Substitutions in a nanobody designed against ribosomal protein uS17

The target was small ribosomal subunit protein uS17: TNLFTFLKYKEKLPRYYKNIGLGFKTPKEATEGTYIDKKCPFTGNVSIRGRILSGVVTKMKMQRTIVIRRDYLHYIRKYNRFEKRHKNMSVHLSPCFRDVQIGDIVTVGECRPLSKTVRFNVLKVTKAAGTKKQFQKF

The starting nanobody, numbered sequentially like the target, was: EVQLQASGGGLVQPGGSLRLSCAASGIDSIPEDMSWYRQAPGKQREVVATITLLGITVYQDSVEGRFTISRDMAKNTVYLQMNSLKPEDTAVYFCNALFGDRGDIEYWGQGTQVTVSS

Predicted structure:
């Protein structure tokens, strides 16, 4: 079996992938897939360091880039109350994360600037409870 | 200024349970996201669980199903219920609060030691 496995393996190109650590598992699609993404935290030349944030996917308008929403509270001293506000941010989405949909929860990690507005990479996707696949609008 | 007070660590046998708590103080100190991190000797600090403002929870794969993060908004306190503890859960646990209205400023609590050993 070892010789036969070796010969079959010789017909495939080796694939670089890495463990990013910090408690995040390298997805199976990163180790076994064929995509090429220099910005992928698992197969590219990008290291995750800095902040870890969570947010909800709101737009998937671009290849390998998504927009997430983060909600926060702002305290207004004059009225002694809180006002809910939000921020949108663009993050890189590696092809290894298949079937990501609007409404999904993502955990993102800070990395080097990948473009003018993208400084975070998706590290983990959590599907919303009871989520069914929906047709995306264009 | 925001201060975080973490407590609840200790020594426990494998299979045991602990409940960590972390209170944030200050009248304008309601954080948007609260998280638990842990750091074992010689390893990088890693996120264990996060609870968002909307109550959405996210867990590290190795603790999912065993740990539960929860939050009391009125007390501005986050909890980590740790069940079915394993020796690999041994670490210093830190709470973290993120304030989006201050440019995503993070505040860290003092660590609390959790040791799981027979």
């Amino acid at each position: 079996t070892n010789l036969f496995t070796f010969l079959k393996y010789k017909e495939k190109l080796p694939r670089y992938y890495k463990n990013i650590g910090l408690g995040f598992k390298t997805p199976k699609e990163a180790t076994e897939g064929t995509y090429i993404d220099k910005k992928c935290p698992f197969t590219g030349n990008v290291s995750i360091r800095g902040r870890i944030l969570s947010g909800v996917v709101t737009k998937m308008k671009m290849q390998r880039t998504i927009v997430i929403r983060r909600d926060y509270l702002h305290y207004i001293r004059k009225y002694n109350r809180f006002e809910k506000r939000h921020k949108n941010m663009s993050v890189h989405l590696s092809p290894c994360f298949r079937d990501v949909q609007i409404g999904d929860i993502v955990t993102v990690g800070e990395c080097r600037p990948l473009s003018k507005t993208v400084r975070f990479n998706v590290l983990k996707v959590t599907k919303a409870a009871g989520t069914k696949k929906q047709f995306q609008k264009f | 200024e925001v201060q975080l007070q973490a407590s609840g660590g200790g020594l426990v046998q494998p299979g045991g349970s602990l409940r960590l708590s972390c209170a944030a103080s200050g009248i304008d100190s309601i954080p948007e996201d609260m998280s638990w991190y842990r750091q074992a000797p010689g390893k990088q600090r890693e996120v264990v669980a996060t609870i968002t403002l909307l109550g959405i929870t996210v867990y590290q794969d190795s603790v999912e199903g065993r740990f539960t993060i929860s939050r009391d908004m009125a007390k501005n306190t986050v909890y980590l219920q740790m069940n079915s503890l394993k020796p690999e859960d041994t670490a210093v646990y830190f709470c973290n609060a993120l304030f989006g209205d201050r440019g995503d400023i993070e505040y860290w609590g003092q660590g609390t030691q959790v040791t799981v050993s027979s």

All structures and all gains, losses and ties in binding were computed, not measured.

The first nanobody mutant, aspartate 28 to valine with aspartate 104 to glutamate, left predicted affinity about unchanged. Val28 lost a salt bridge to target Arg77, and Glu104 lost those to target Arg51, Arg70 and Lys87. A new bridge from binder Asp33 to target Arg70 may have compensated. The starting design remained the template, the running best on which each mutant was built.

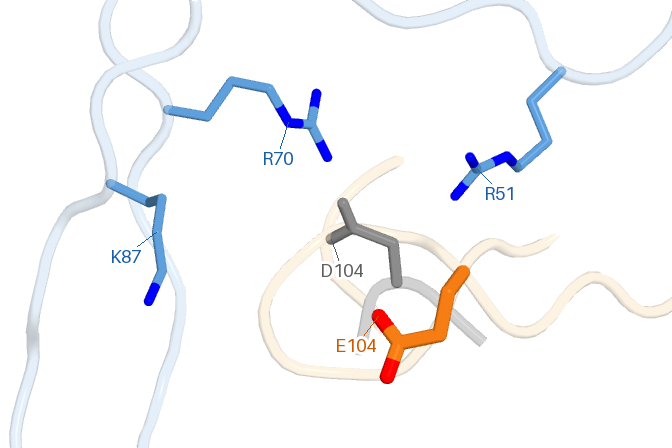
Aspartate 104 to glutamate, with the old side chain gray, the new one orange, and target Arg51, Arg70 and Lys87 blue. Here and below, any dashes link polar atoms that lie close in one sampled model; a bond that most other predictions lack is treated as absent in the text.

Aspartate 33 to glutamate with leucine 98 to phenylalanine made little difference to computed binding. In a shifted pose, Glu33 formed a salt bridge with target Arg51, and Phe98 lay against the same arginine, but packing on target Tyr72 and Leu22 was reduced.

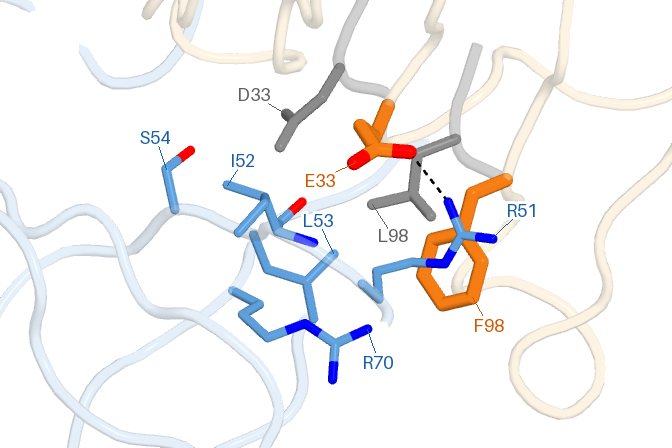
Leucine 98 to phenylalanine and aspartate 33 to glutamate, with target Arg51, Leu53 and Ser54.

Isoleucine 30 to leucine with aspartate 101 to glutamine was expected neither to help nor to hurt. The pose moved, Leu30 only grazed target Leu73 and Phe82, and Gln101 lost a hydrogen bond to target His74. Binder Asp33 gained bonds to target Ser54 and Arg70, possibly offsetting this.

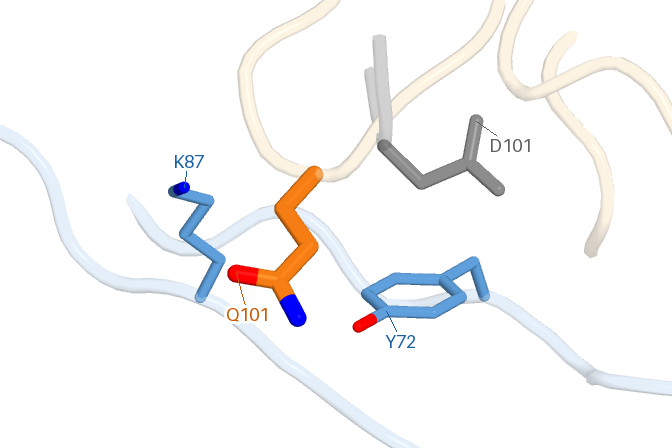
Aspartate 101 to glutamine near target Tyr72 and Lys87, with the old binder overlaid on the new pose.

Leucine 53 to arginine with leucine 54 to isoleucine gave far lower predicted affinity, and no reliable pose emerged. Leu53, in CDR2, had rested against target Tyr72 and Leu73, a largely nonpolar patch that may accommodate a charge poorly.

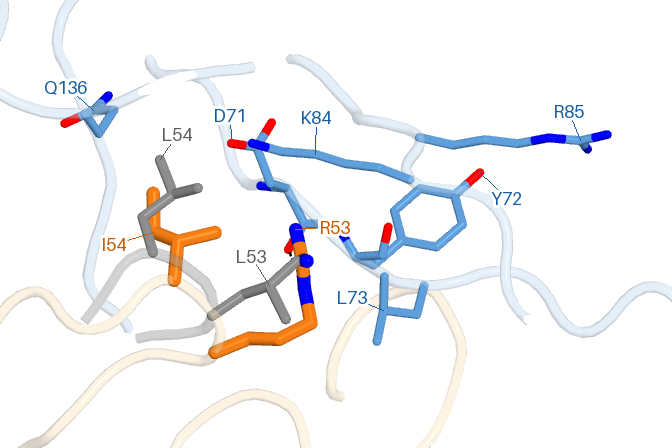
Leucine 53 to arginine and leucine 54 to isoleucine, with target Asp71, Tyr72 and Leu73.

With serine 29 to glycine and glutamate 106 to glutamine, computed binding went up. Gly29 only brushed target Phe82, and Gln106 packed against target Arg51 as the glutamate had, so these contacts did not explain the gain. This mutant became the template.

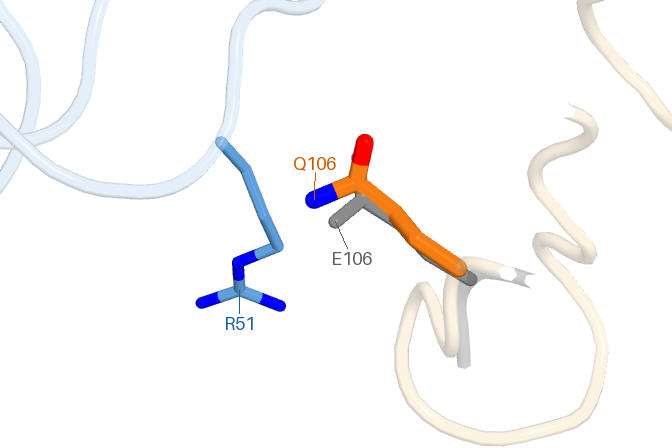
Glutamate 106 to glutamine, with target Arg51.

Aspartate 28 to serine with glycine 100 to tryptophan was expected to hurt greatly. Asp28 had made only marginal contact in this template. Trp100 traded a backbone hydrogen bond to target Lys87 for packing on target Arg70, Tyr72, Lys87 and Met89. Its bulk may have driven the accompanying shift in pose, in which binder Glu32 lost its salt bridge to target Arg70.

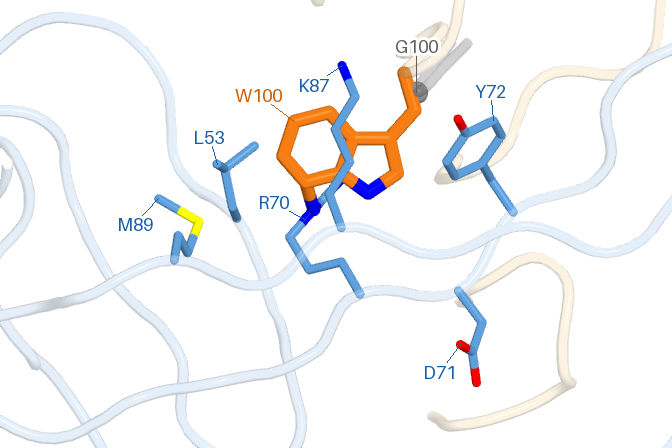
Glycine 100 to tryptophan, with target Arg70, Tyr72, Lys87 and Met89.

Leucine 53 to isoleucine with isoleucine 56 to threonine gave higher predicted affinity. Both kept their predecessors' partners: target Asp71, Tyr72 and Leu73 for Ile53, and target Ile105 for Thr56. A subtly better fit was possible, but neither substitution could be credited alone. Both entered the template.

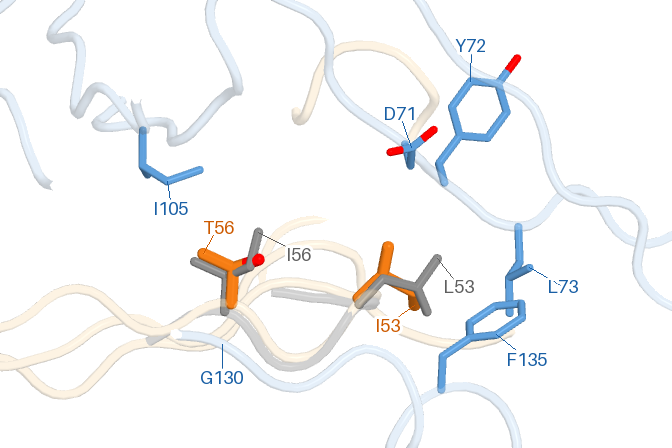
Leucine 53 to isoleucine and isoleucine 56 to threonine, with target Asp71, Tyr72, Leu73 and Ile105.

Leucine 54 to tyrosine with aspartate 101 to proline made the nanobody much less likely to bind, by the model. Tyr54 added a hydrogen bond to target Asp71 and reached target Phe135, but binder Ile53 lost contact with that aspartate. Pro101 removed a probably favorable negative charge beside target Lys87.

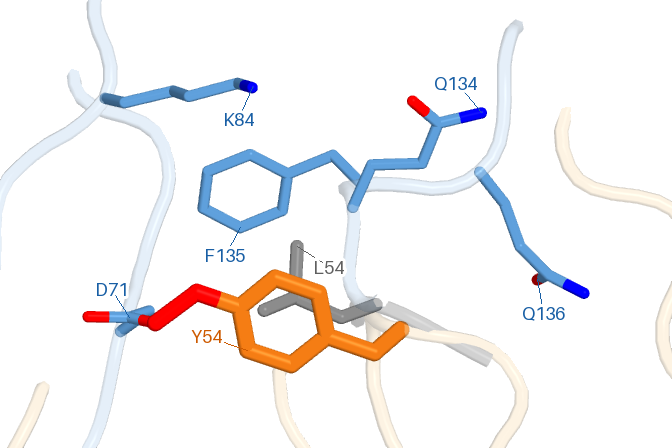
Leucine 54 to tyrosine, with target Asp71 and Phe135.

After isoleucine 30 to leucine and leucine 54 to tryptophan, computed binding went down sharply. Leu30 lost target Leu73, while Trp54 spread across target Asp71, Leu73, Lys84 and Phe135. Since Leu30 had been tolerated earlier, the large ring was the likelier cause, perhaps by crowding binder Ile53 away from target Asp71.

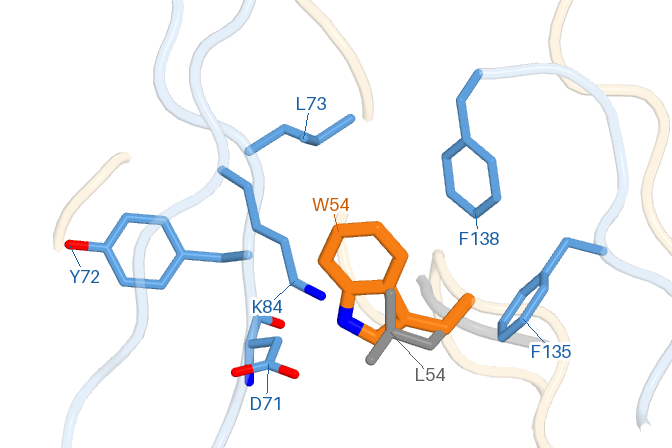
Leucine 54 to tryptophan, with target Asp71, Leu73, Lys84 and Phe135.

For isoleucine 30 to leucine with aspartate 33 to tryptophan, predicted affinity was far lower, and the nanobody could not be placed with confidence. Asp33 had bonded to the backbone of target Ser54 and paired with target Arg70, a polar site probably ill suited to a bulky, uncharged ring.

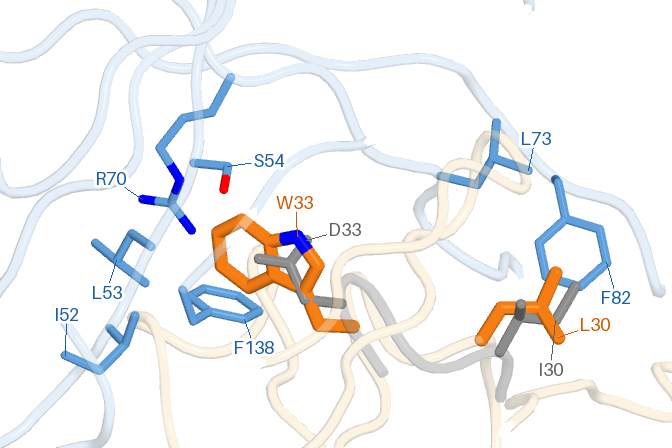
Aspartate 33 to tryptophan and isoleucine 30 to leucine, with target Ser54, Arg70, Leu73 and Phe82.

Isoleucine 30 to tyrosine with arginine 102 to serine held computed binding about level. Tyr30 preserved the packing on target Leu73 and Phe82. Ser102 removed a positive charge near target Lys87 but lost a backbone hydrogen bond to target Arg51, effects that may have cancelled.

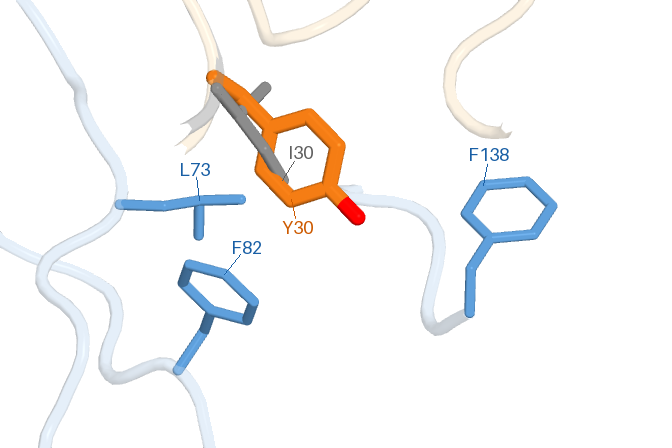
Isoleucine 30 to tyrosine, with target Leu73 and Phe82.

Isoleucine 51 to threonine with leucine 54 to glutamine was expected to hurt. Position 51 made no lasting target contact in either form. Gln54 gained a hydrogen bond to target Asp71, but perhaps at a greater cost: binder Ile53 left that residue, and binder Asp33 lost its bonds to target Ser54 and Arg70.

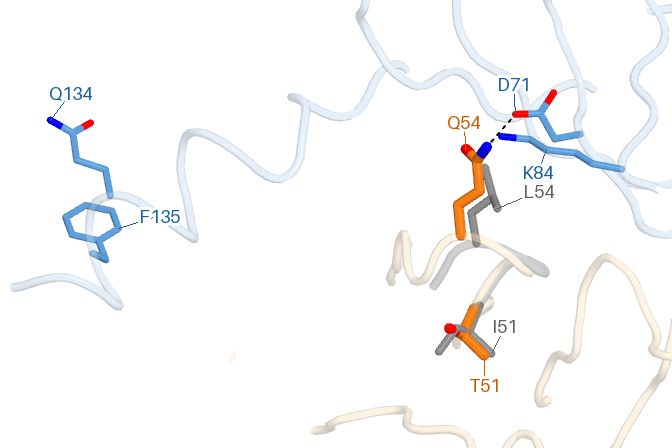
Leucine 54 to glutamine and isoleucine 51 to threonine, with target Asp71 and Lys84.

Pairing leucine 54 to tyrosine with glycine 103 to tryptophan lowered predicted affinity greatly. Tyr54 bonded to target Asp71 and touched target Lys133 through Phe135. Trp103 kept the backbone bond to target Arg51 and added packing on target Lys87. These gains did not explain the drop, although binder Ile53 again lost target Asp71.

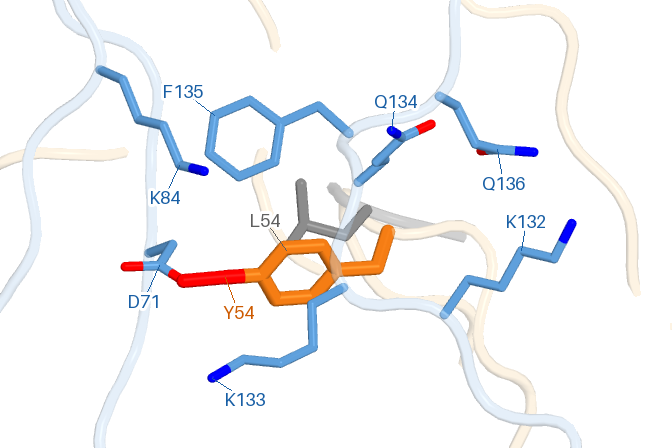
Leucine 54 to tyrosine, with target Asp71, Lys133, Gln134 and Phe135.

With threonine 57 to serine and glutamine 106 to serine, the nanobody was about as likely to bind, by the model. Thr57 had no stable contact, Gln106 by now only skimmed target Arg51, and neither serine engaged the target. Binder Asp33 lost its bonds here without a net penalty.

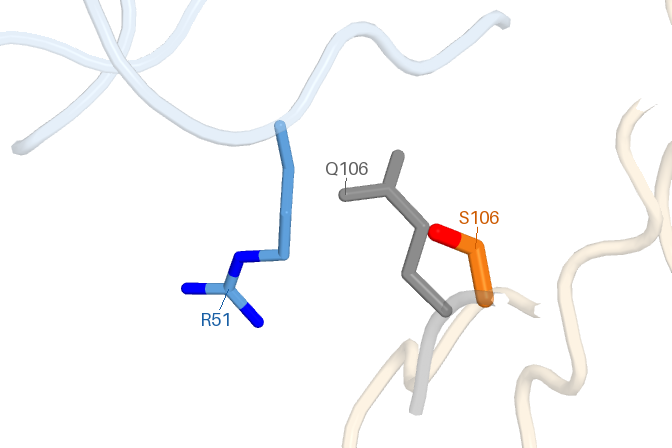
Glutamine 106 to serine, with target Arg51.

Valine 58 to phenylalanine with aspartate 101 to glutamate sent computed binding far down. Position 58 moved from target Lys124 to target Ser54 and Ile105, while Glu101 exchanged packing on target Tyr72 and Lys87 for a hydrogen bond to target His74. Binder Ile30, Asp33 and Ile53 each lost a contact, suggesting that the larger side chains unsettled the interface.

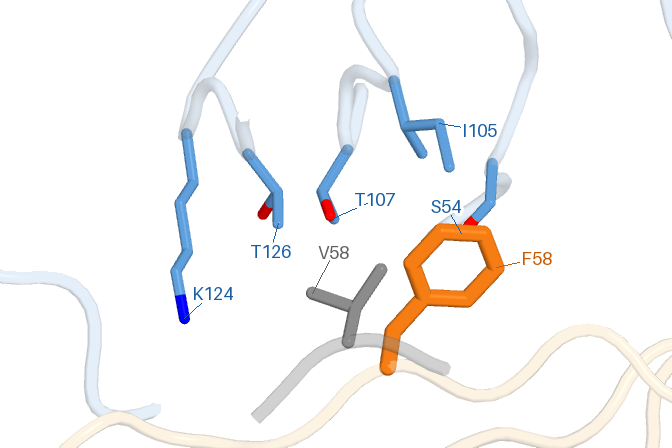
Valine 58 to phenylalanine, with target Ser54, Ile105 and Lys124.

Isoleucine 53 to tyrosine with aspartate 101 to phenylalanine was expected to hurt badly. Tyr53 kept the existing partners and added a hydrogen bond to the backbone of target Tyr72. Phe101 put a nonpolar ring against target Arg70 and Lys87, and binder Glu32 lost its bridge to that arginine, so poorer charge pairing may have contributed.

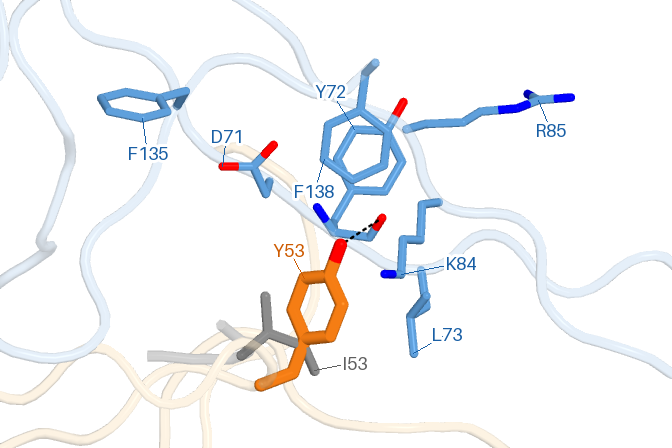
Isoleucine 53 to tyrosine, with target Asp71, Tyr72 and Leu73.

Threonine 52 to valine with leucine 98 to glycine gave much lower predicted affinity. The nanobody adopted a different pose, with Val52 against target Leu53 and Gly98 just reaching target Arg51. Both original residues had touched the target only lightly, so they may have mattered more for loop shape.

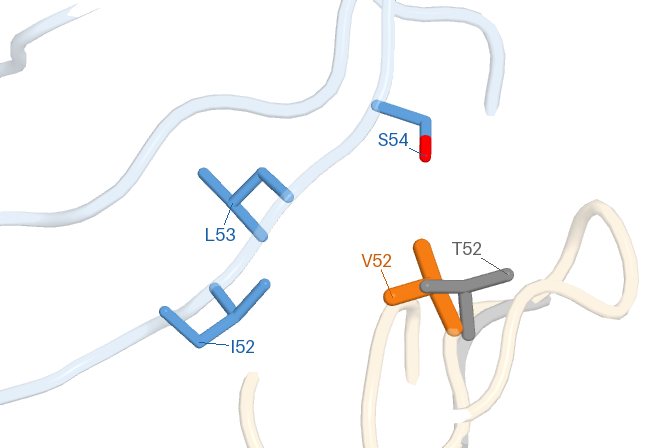
Threonine 52 to valine near target Ile52, Leu53 and Ser54, with the old binder overlaid on the new pose.

The best design carried serine 29 to glycine, leucine 53 to isoleucine, isoleucine 56 to threonine and glutamate 106 to glutamine. Its predicted affinity was far higher than the starting nanobody's, and its interface was modelled with confidence.

Its sequence was: EVQLQASGGGLVQPGGSLRLSCAASGIDGIPEDMSWYRQAPGKQREVVATITILGTTVYQDSVEGRFTISRDMAKNTVYLQMNSLKPEDTAVYFCNALFGDRGDIQYWGQGTQVTVSS

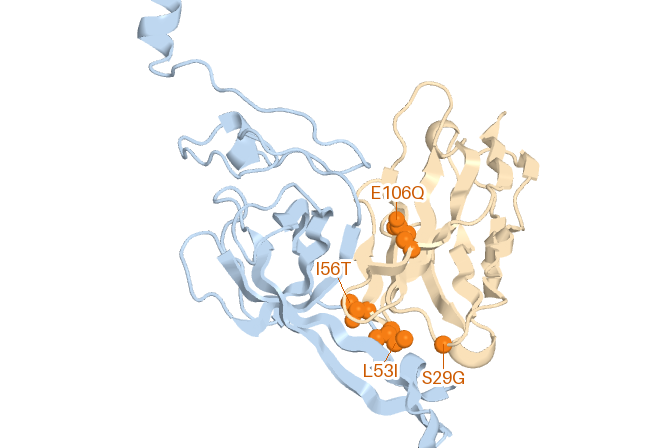
The final complex, with the target pale blue, the nanobody pale orange and the substituted side chains as orange spheres.

Overall, the predictions favored hydrophobic binder residues on target Tyr72, Leu73 and Phe82: isoleucine at 53, and isoleucine or tyrosine at 30. They also favored modestly sized side chains along CDR2, with Leu54, Thr56 and Val58 meeting target Asp71, Ile105 and Lys124, respectively. Acidic groups suited the basic surface, with binder Glu32 and Asp33 at target Arg70, binder Asp61 at target Lys124, and binder Asp101 near target Lys87, although glutamine was tolerated at 101. The CDR3 backbone at 102 and 103 held target Arg51, and framework Glu46 and Val47 covered target Leu22 through Phe24.

The predictions disfavored mutants carrying aromatic rings at binder positions 33, 53, 54, 58, 100, 101 or 103, arginine at 53, or glycine at 98. Because substitutions came in pairs, these assignments remained inferences, but extra contacts from larger side chains repeatedly accompanied lower predicted affinity when existing contacts were lost.